Designing a small protein binder for GrdX

A tryptophan stands out from one helix of the GrdX protein of Dethiosulfovibrio, its broad ring flanked by aspartates and aliphatic side chains. That helix and a nearby stretch of loop and short helix form the site for a 63-residue minibinder. Nothing here was measured experimentally: structures and binding effects alike are computational predictions.

The target sequence is: MIVVTNNEKTRDSLPMAQWVDGTALDVLDEVESMLRTGYGLVSAPLSANNRLNRSPYRSIILGKQGTWSGDDLELVDKARAFLKSQRIVQDSSADVDYRWIDADLAKTAWDEGMKLGLQRRDPKGAPHE

The starting binder is: QSLFQKVRKELEKIEKEYENDPEKLVEAAEAIVKKYGAEPEHKYDPGEPPKEYVRELSANFLP

Folding the sequences together gives this model.
Amino acid sequence: MIVVTNNEKTRDSLPMAQWVDGTALDVLDEVESMLRTGYGLVSAPLSANNRLNRSPYRSIILGKQGTWSGDDLELVDKARAFLKSQRIVQDSSADVDYRWIDADLAKTAWDEGMKLGLQRRDPKGAPHE
Amino acid sequence: QSLFQKVRKELEKIEKEYENDPEKLVEAAEAIVKKYGAEPEHKYDPGEPPKEYVRELSANFLP
Repeated sequence: MIVVTNNEKTRDSLPMAQWVDGTALDVLDEVESMLRTGYGLVSAPLSANNRLNRSPYRSIILGKQGTWSGDDLELVDKARAFLKSQRIVQDSSADVDYRWIDADLAKTAWDEGMKLGLQRRDPKGAPHE
Repeated sequence: QSLFQKVRKELEKIEKEYENDPEKLVEAAEAIVKKYGAEPEHKYDPGEPPKEYVRELSANFLP
């Protein structure tokens, strides 16, 4: 698994990160690029909590599965459209808090994904005999 | 300094204290959130990871 992130706390707290020096939209663009090379989504590109969707920070976890789902690209397209319609928080006094919770939720999703991602791989790739 | 940070410090303490008791963790977390003037957006569903629920409760204190 790898986390695609513009959040230095997320980058520094997880063992494998694709750093994005940019905005949350730039994170989605990098996610799309990686999906097209065979990665798949492990975490959702949108949160059910809209306060989190307005964050300047985004951390998205991908699994390397050899094939990506067509639905993954659609989910990223929907997330991009939603972020373009939203007003990203620009309150510098809240920036530390948004950074912190993004990293905390990414760590939680990473730990859960490690349990599930390792179990979802075909352990043998055995021929059908 | 921020209200979010105060809430997070209290939530971190109970997350450690009730690490193996999800029912008490959820009850204590909801009490802390209410103490600081917010309400849970939804009731805890036992099929839901308790740490995720508790962390999302603190998002109610973001601007």

The tryptophan is the target's W100. On the binder's first helix, F4 lies against the target's D97, W100 and I101, R8 rests on W100, and S2 and Q5 hydrogen-bond to D97. On its third helix, R55 forms a salt bridge with the target's D104, and A59 meets the target's L52. The binder's last residues, L62 and P63, sit against the target's Y98.

Each round mutates the baseline, meaning the best design so far. Mutations are always in the binder, and any residue numbered above 63 belongs to the target.

Round 1 makes F4H, R8Y, R55M and A59R, and against the starting baseline it likely loses on binding. The variant cannot be placed reliably on the target, so there are no new contacts to read. It makes position 4 more polar, removes the charge that paired with D104 and puts a long side chain where alanine met the target's L52. Any of these could be responsible.

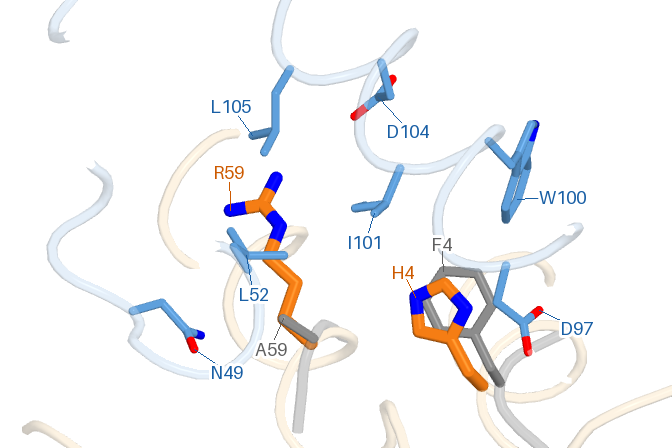
A59R and F4H near the target's L52, D97, W100 and I101, with old side chains gray, new ones orange and target residues blue. Throughout, dashed lines are the polar contacts of just the one model drawn; the discussion ignores those that don't recur across predictions.

Round 2 tries S2F, F4Y, Q5Y and F61Y, which make for a worse predicted binder. Again no dependable arrangement emerges. S2 and Q5 were small or flexible hydrogen-bond partners for D97, and bulky rings may suit that acidic spot poorly. The starting design remains the baseline.

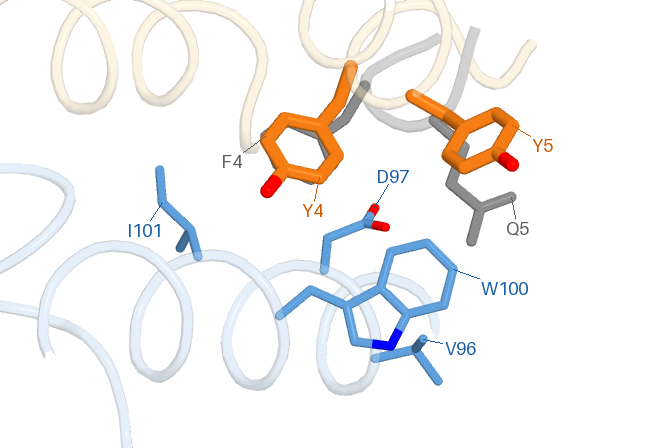
F4Y and Q5Y beside the target's D97, W100 and I101.

When round 3 introduces R8H, the modelled complex is tighter. Histidine keeps arginine's contact with W100 and adds a hydrogen bond to D104, plausibly because its ring offers both a flat face and a polar edge. Elsewhere, the binder's E41 engages the target's N49 and N50, and the binder's K51 reaches T108, so the benefit may not be entirely local. This becomes the baseline.

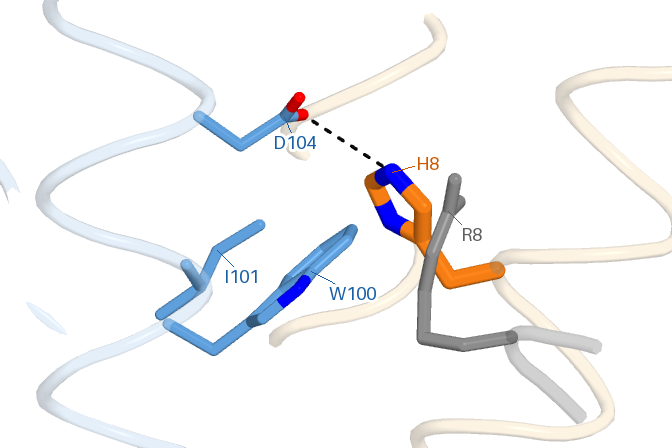
R8H with the target's W100, I101 and D104.

Round 4 combines Q1S, H8R, H42R and E52T, and likely wins on binding by a wide margin. The restored R8 stays on W100 but gives up histidine's bond to D104. The binder's R42 meets the target's A48 as histidine did, and S1 has no steady partner. The binder's T52 only grazes L105 and T108, where glutamate lay against A109. Nearby, the binder's P49 gains T108 and R55 gains W100 and L105, while S2 loses its bond to D97. Removing a glutamate near the target's acidic helix may help, but no single mutation can be credited. All four carry forward.

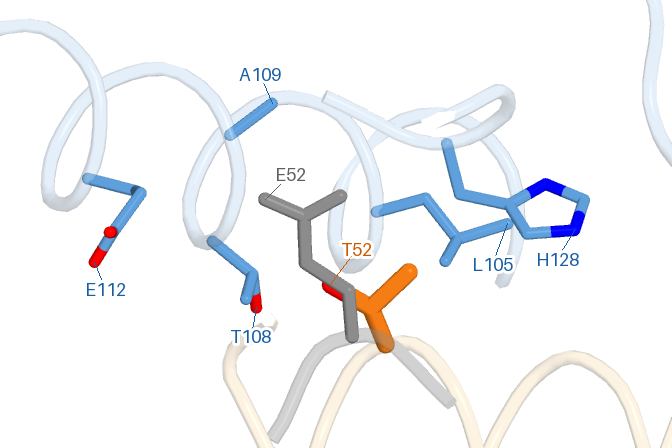
E52T near the target's L105, T108, A109 and E112.

In round 5, Q5R, P49S, P50A and R55K make for an essentially unchanged binder in the prediction. R5 turns a hydrogen bond with D97 into a salt bridge, and the binder's S49 hydrogen-bonds to E112 in place of proline's contacts with T108 and E112. K55 keeps the D104 salt bridge and touches T108, but leaves W100 and I101. Position 50 stays clear of the target. Gains and losses may cancel, and the baseline stands.

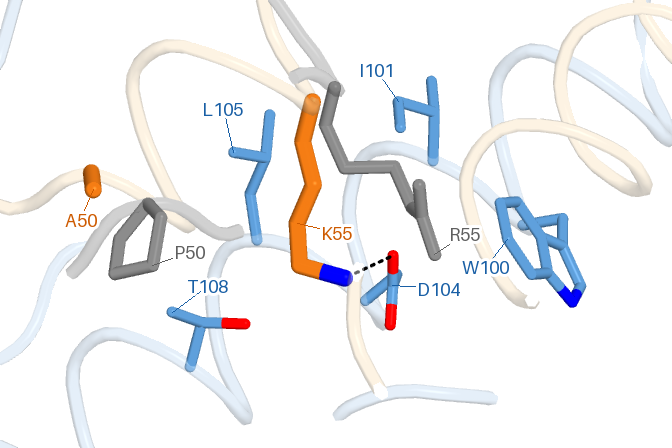
R55K and P50A, with the target's W100, I101, D104, L105 and T108.

With Q5H, R8L, L62G and P63L in round 6, the computed complex is weaker. The binder shifts, and positions 5, 8 and 62 lose steady contact with the target. L63 takes over the backbone hydrogen bond to the target's R51, but F4 comes away from D97, W100 and I101. Glycine has no side chain to replace leucine against Y98 and I101, which may contribute to the slip. None of these is kept.

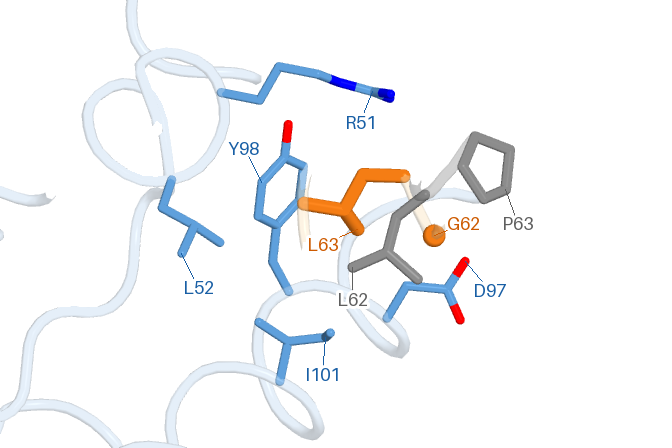
P63L and L62G near the target's R51, D97, Y98 and I101, with the old binder laid onto the new pose.

Round 7 makes S58W alone, which likely loses heavily to the baseline. Serine only brushed I101, whereas tryptophan presses against both W100 and I101. That looks attractive until the neighbors are checked: the binder's F4 and R55 lose W100, and L62 loses I101. The large ring seems to crowd out contacts worth more than its own, and it is dropped.

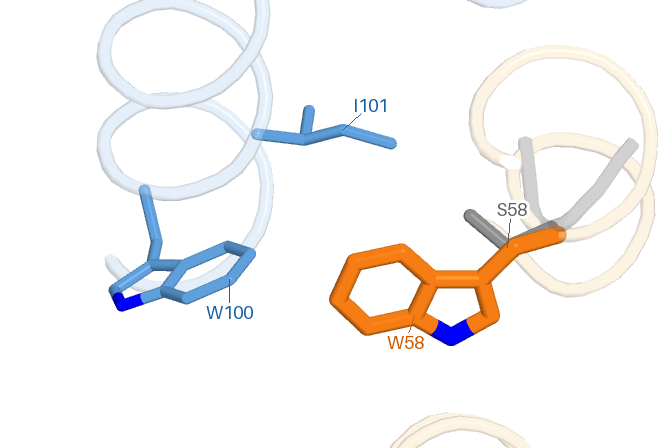
S58W against the target's W100 and I101.

Round 8 brings E41K, R55L, A59V and P63N, making for a much worse predicted binder. K41 loses glutamate's contact with the target's N49. L55 still touches I101, D104 and L105, but leaves W100 and cannot form a salt bridge. V59 reaches the target's N49 as well as L52, while N63 keeps the backbone bond to Y98 without proline's fit against A94 and Y98. The whole binder moves and F4 leaves W100, so the blame is hard to assign. The baseline holds.

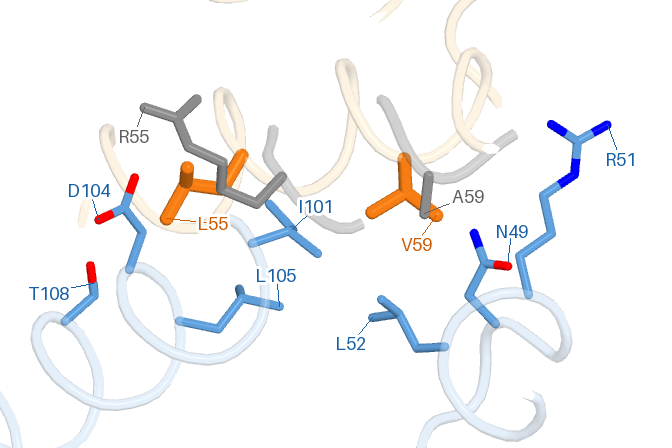
R55L and A59V near the target's N49, L52, I101, D104 and L105.

When round 9 introduces Q5R, R8Y, E41N and R55K, the complex is predicted to be weaker. The polar contacts look good: R5 pairs with D97, K55 pairs with D104, and Y8 hydrogen-bonds to D104 while resting on W100. The binder's N41 still meets the target's N49. However, positions 4 and 55 lose W100, and positions 55 and 62 lose I101. Extra polar bonds apparently fail to make up for thinner nonpolar cover, and the set is discarded.

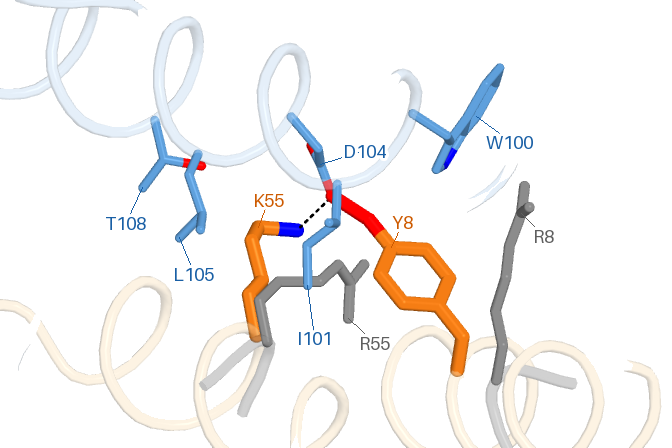
R55K and R8Y with the target's W100, I101, D104 and L105.

Round 10 makes A31E, which likely ties with the baseline on binding. This position on the binder's second helix has no steady target contact as either residue, so the new charge presumably has little to act on. Alanine stays.

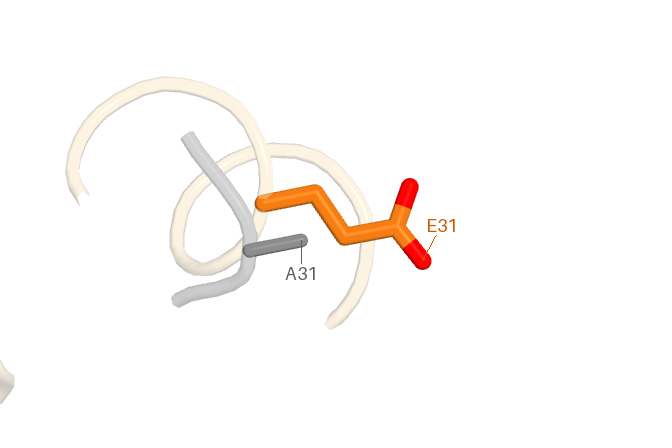
A31E, with no target residue close enough to be drawn.

In round 11, R8K, E48R, R55Q and F61I make for a far poorer modelled binder. K8 gains a salt bridge with D104 but leaves W100. Q55 hydrogen-bonds to T108 and the backbone of D104 and still touches L105, but it too leaves W100, as does F4. Positions 48 and 61 remain marginal to the interface. Uncovering the tryptophan is a plausible cause of the loss, and the baseline is unchanged.

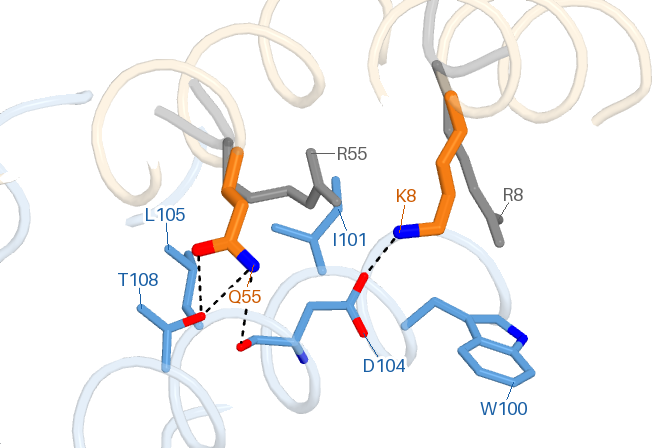
R55Q and R8K near the target's W100, D104, L105 and T108.

When round 12 introduces A59P, the predicted complex is much weaker. Alanine sat against the target's L52, and the proline variant finds no trustworthy placement. Proline lacks the amide hydrogen that a helix needs, so it may distort the segment leading into the binder's N60, L62 and P63. Alanine is retained.

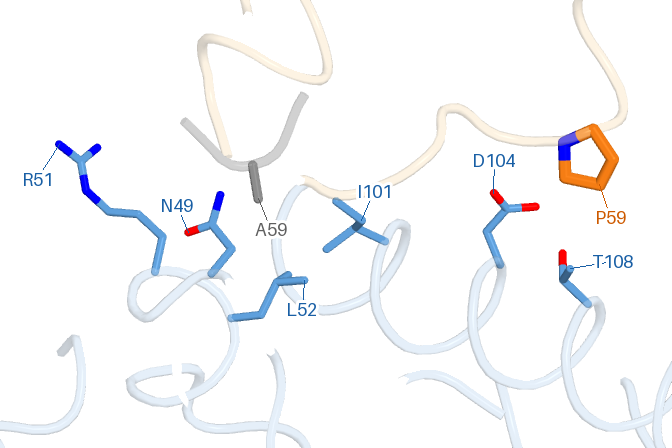
A59P near the target's N49, R51 and L52, with the variant laid onto the earlier design's pose.

Round 13 combines F4M, P49S, R55Q and S58L, and likely wins against the baseline. M4 keeps phenylalanine's contacts with D97, W100 and I101, and the binder's S49 again bonds to E112. Q55 gives up W100, I101 and the salt bridge, but lies along D104 and L105 and hydrogen-bonds to T108. Meanwhile L58 settles on W100, and R8 takes up a salt bridge with D104, although Q5 loses its bond to D97. R55Q also appeared in round 11, and the difference may be that neighbors now take over arginine's jobs. The four carry forward together.

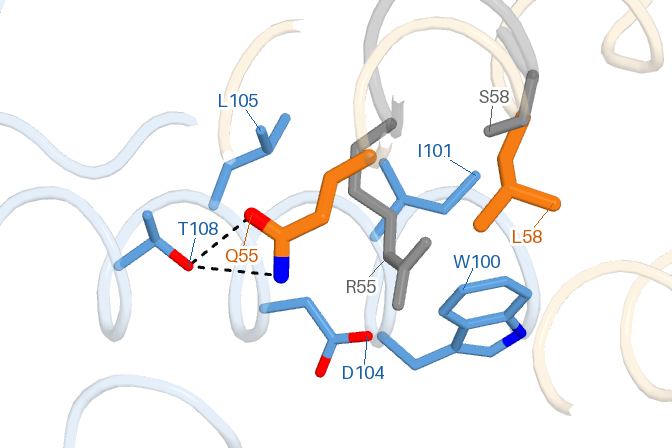
R55Q and S58L with the target's W100, I101, D104, L105 and T108.

Round 14 tries M4L, which leaves predicted binding about the same. Leucine keeps D97 and W100 but loses I101, which the binder's L58 now touches. The two nonpolar side chains seem able to share this surface in more than one way. Methionine stays in the baseline.

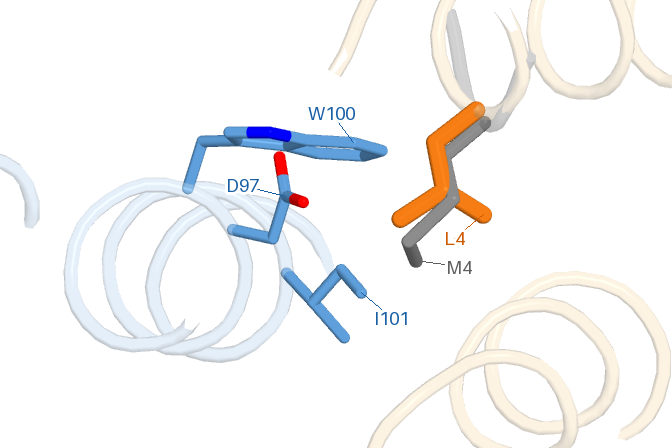
M4L beside the target's D97, W100 and I101.

With K51F, Q55S, E56W and L58M in round 15, the computed complex is far weaker, and its geometry is too uncertain to interpret. In the baseline, the binder's K51 and Q55 contact T108, L58 covers W100, and E56 skirts the target's loop from S47 to N49. New rings might crowd this face, and serine may be too short to replace glutamine, but neither idea is tested separately. The set is dropped.

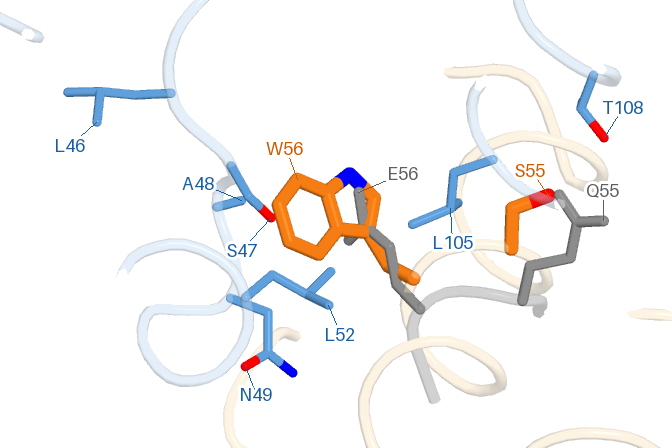
Q55S and E56W near the target's S47, N49, L52, L105 and T108, with the variant laid onto the earlier design's pose.

Round 16 makes Q5N, Q55R, E56Q and P63F, and likely loses badly to the baseline. No reliable complex emerges. The changes replace Q5 on W100, Q55 at T108, the peripheral E56, and the proline fitted against A94 and Y98. Arginine served at position 55 earlier, so the cause may lie in its new surroundings or in the other mutations.

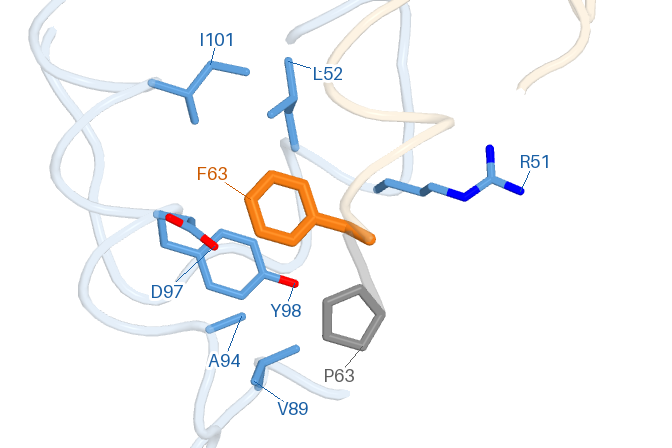
P63F near the target's R51, A94, D97 and Y98.

The best design overall is that of round 13, predicted to bind far better than the start and with a confidently modelled interface. It carries Q1S, F4M, H42R, P49S, E52T, R55Q and S58L.

Its sequence is: SSLMQKVRKELEKIEKEYENDPEKLVEAAEAIVKKYGAEPERKYDPGESPKTYVQELLANFLP

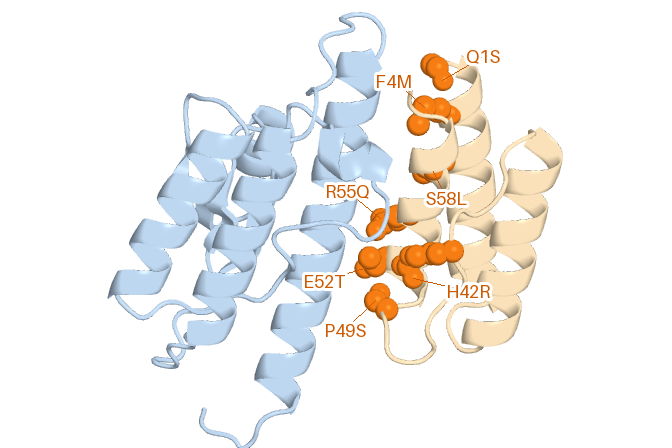
The final complex, with the target pale blue, the binder pale orange and side chains that differ from the start as orange spheres.

The predictions favor a binder that covers the target's W100 and I101 without crowding them. Position 4 suits a nonpolar side chain, with methionine and leucine about equal and phenylalanine workable. Leucine fits at 58 in the best design, whereas tryptophan there displaced its neighbors. Losing the contact between position 4 and W100 repeatedly accompanied weaker predicted binding.

Around that patch, the favored designs offer polar partners: arginine at 8, spanning W100 and D104 (histidine also served), and arginine or glutamine at 55, depending on its neighbors. The best design also has serine at 49 for E112 and threonine at 52, though neither was tested alone. Added salt bridges did not rescue designs that uncovered W100.

At the binder's far end, the predictions favor keeping A59 against the target's L52, N60 and L62 bonded through the backbone to the target's R51, and L62 and P63 against Y98. Proline at 59 is best avoided. Every variant that altered 62 or 63 or introduced several aromatic rings also fared worse, though always with multiple mutations at once.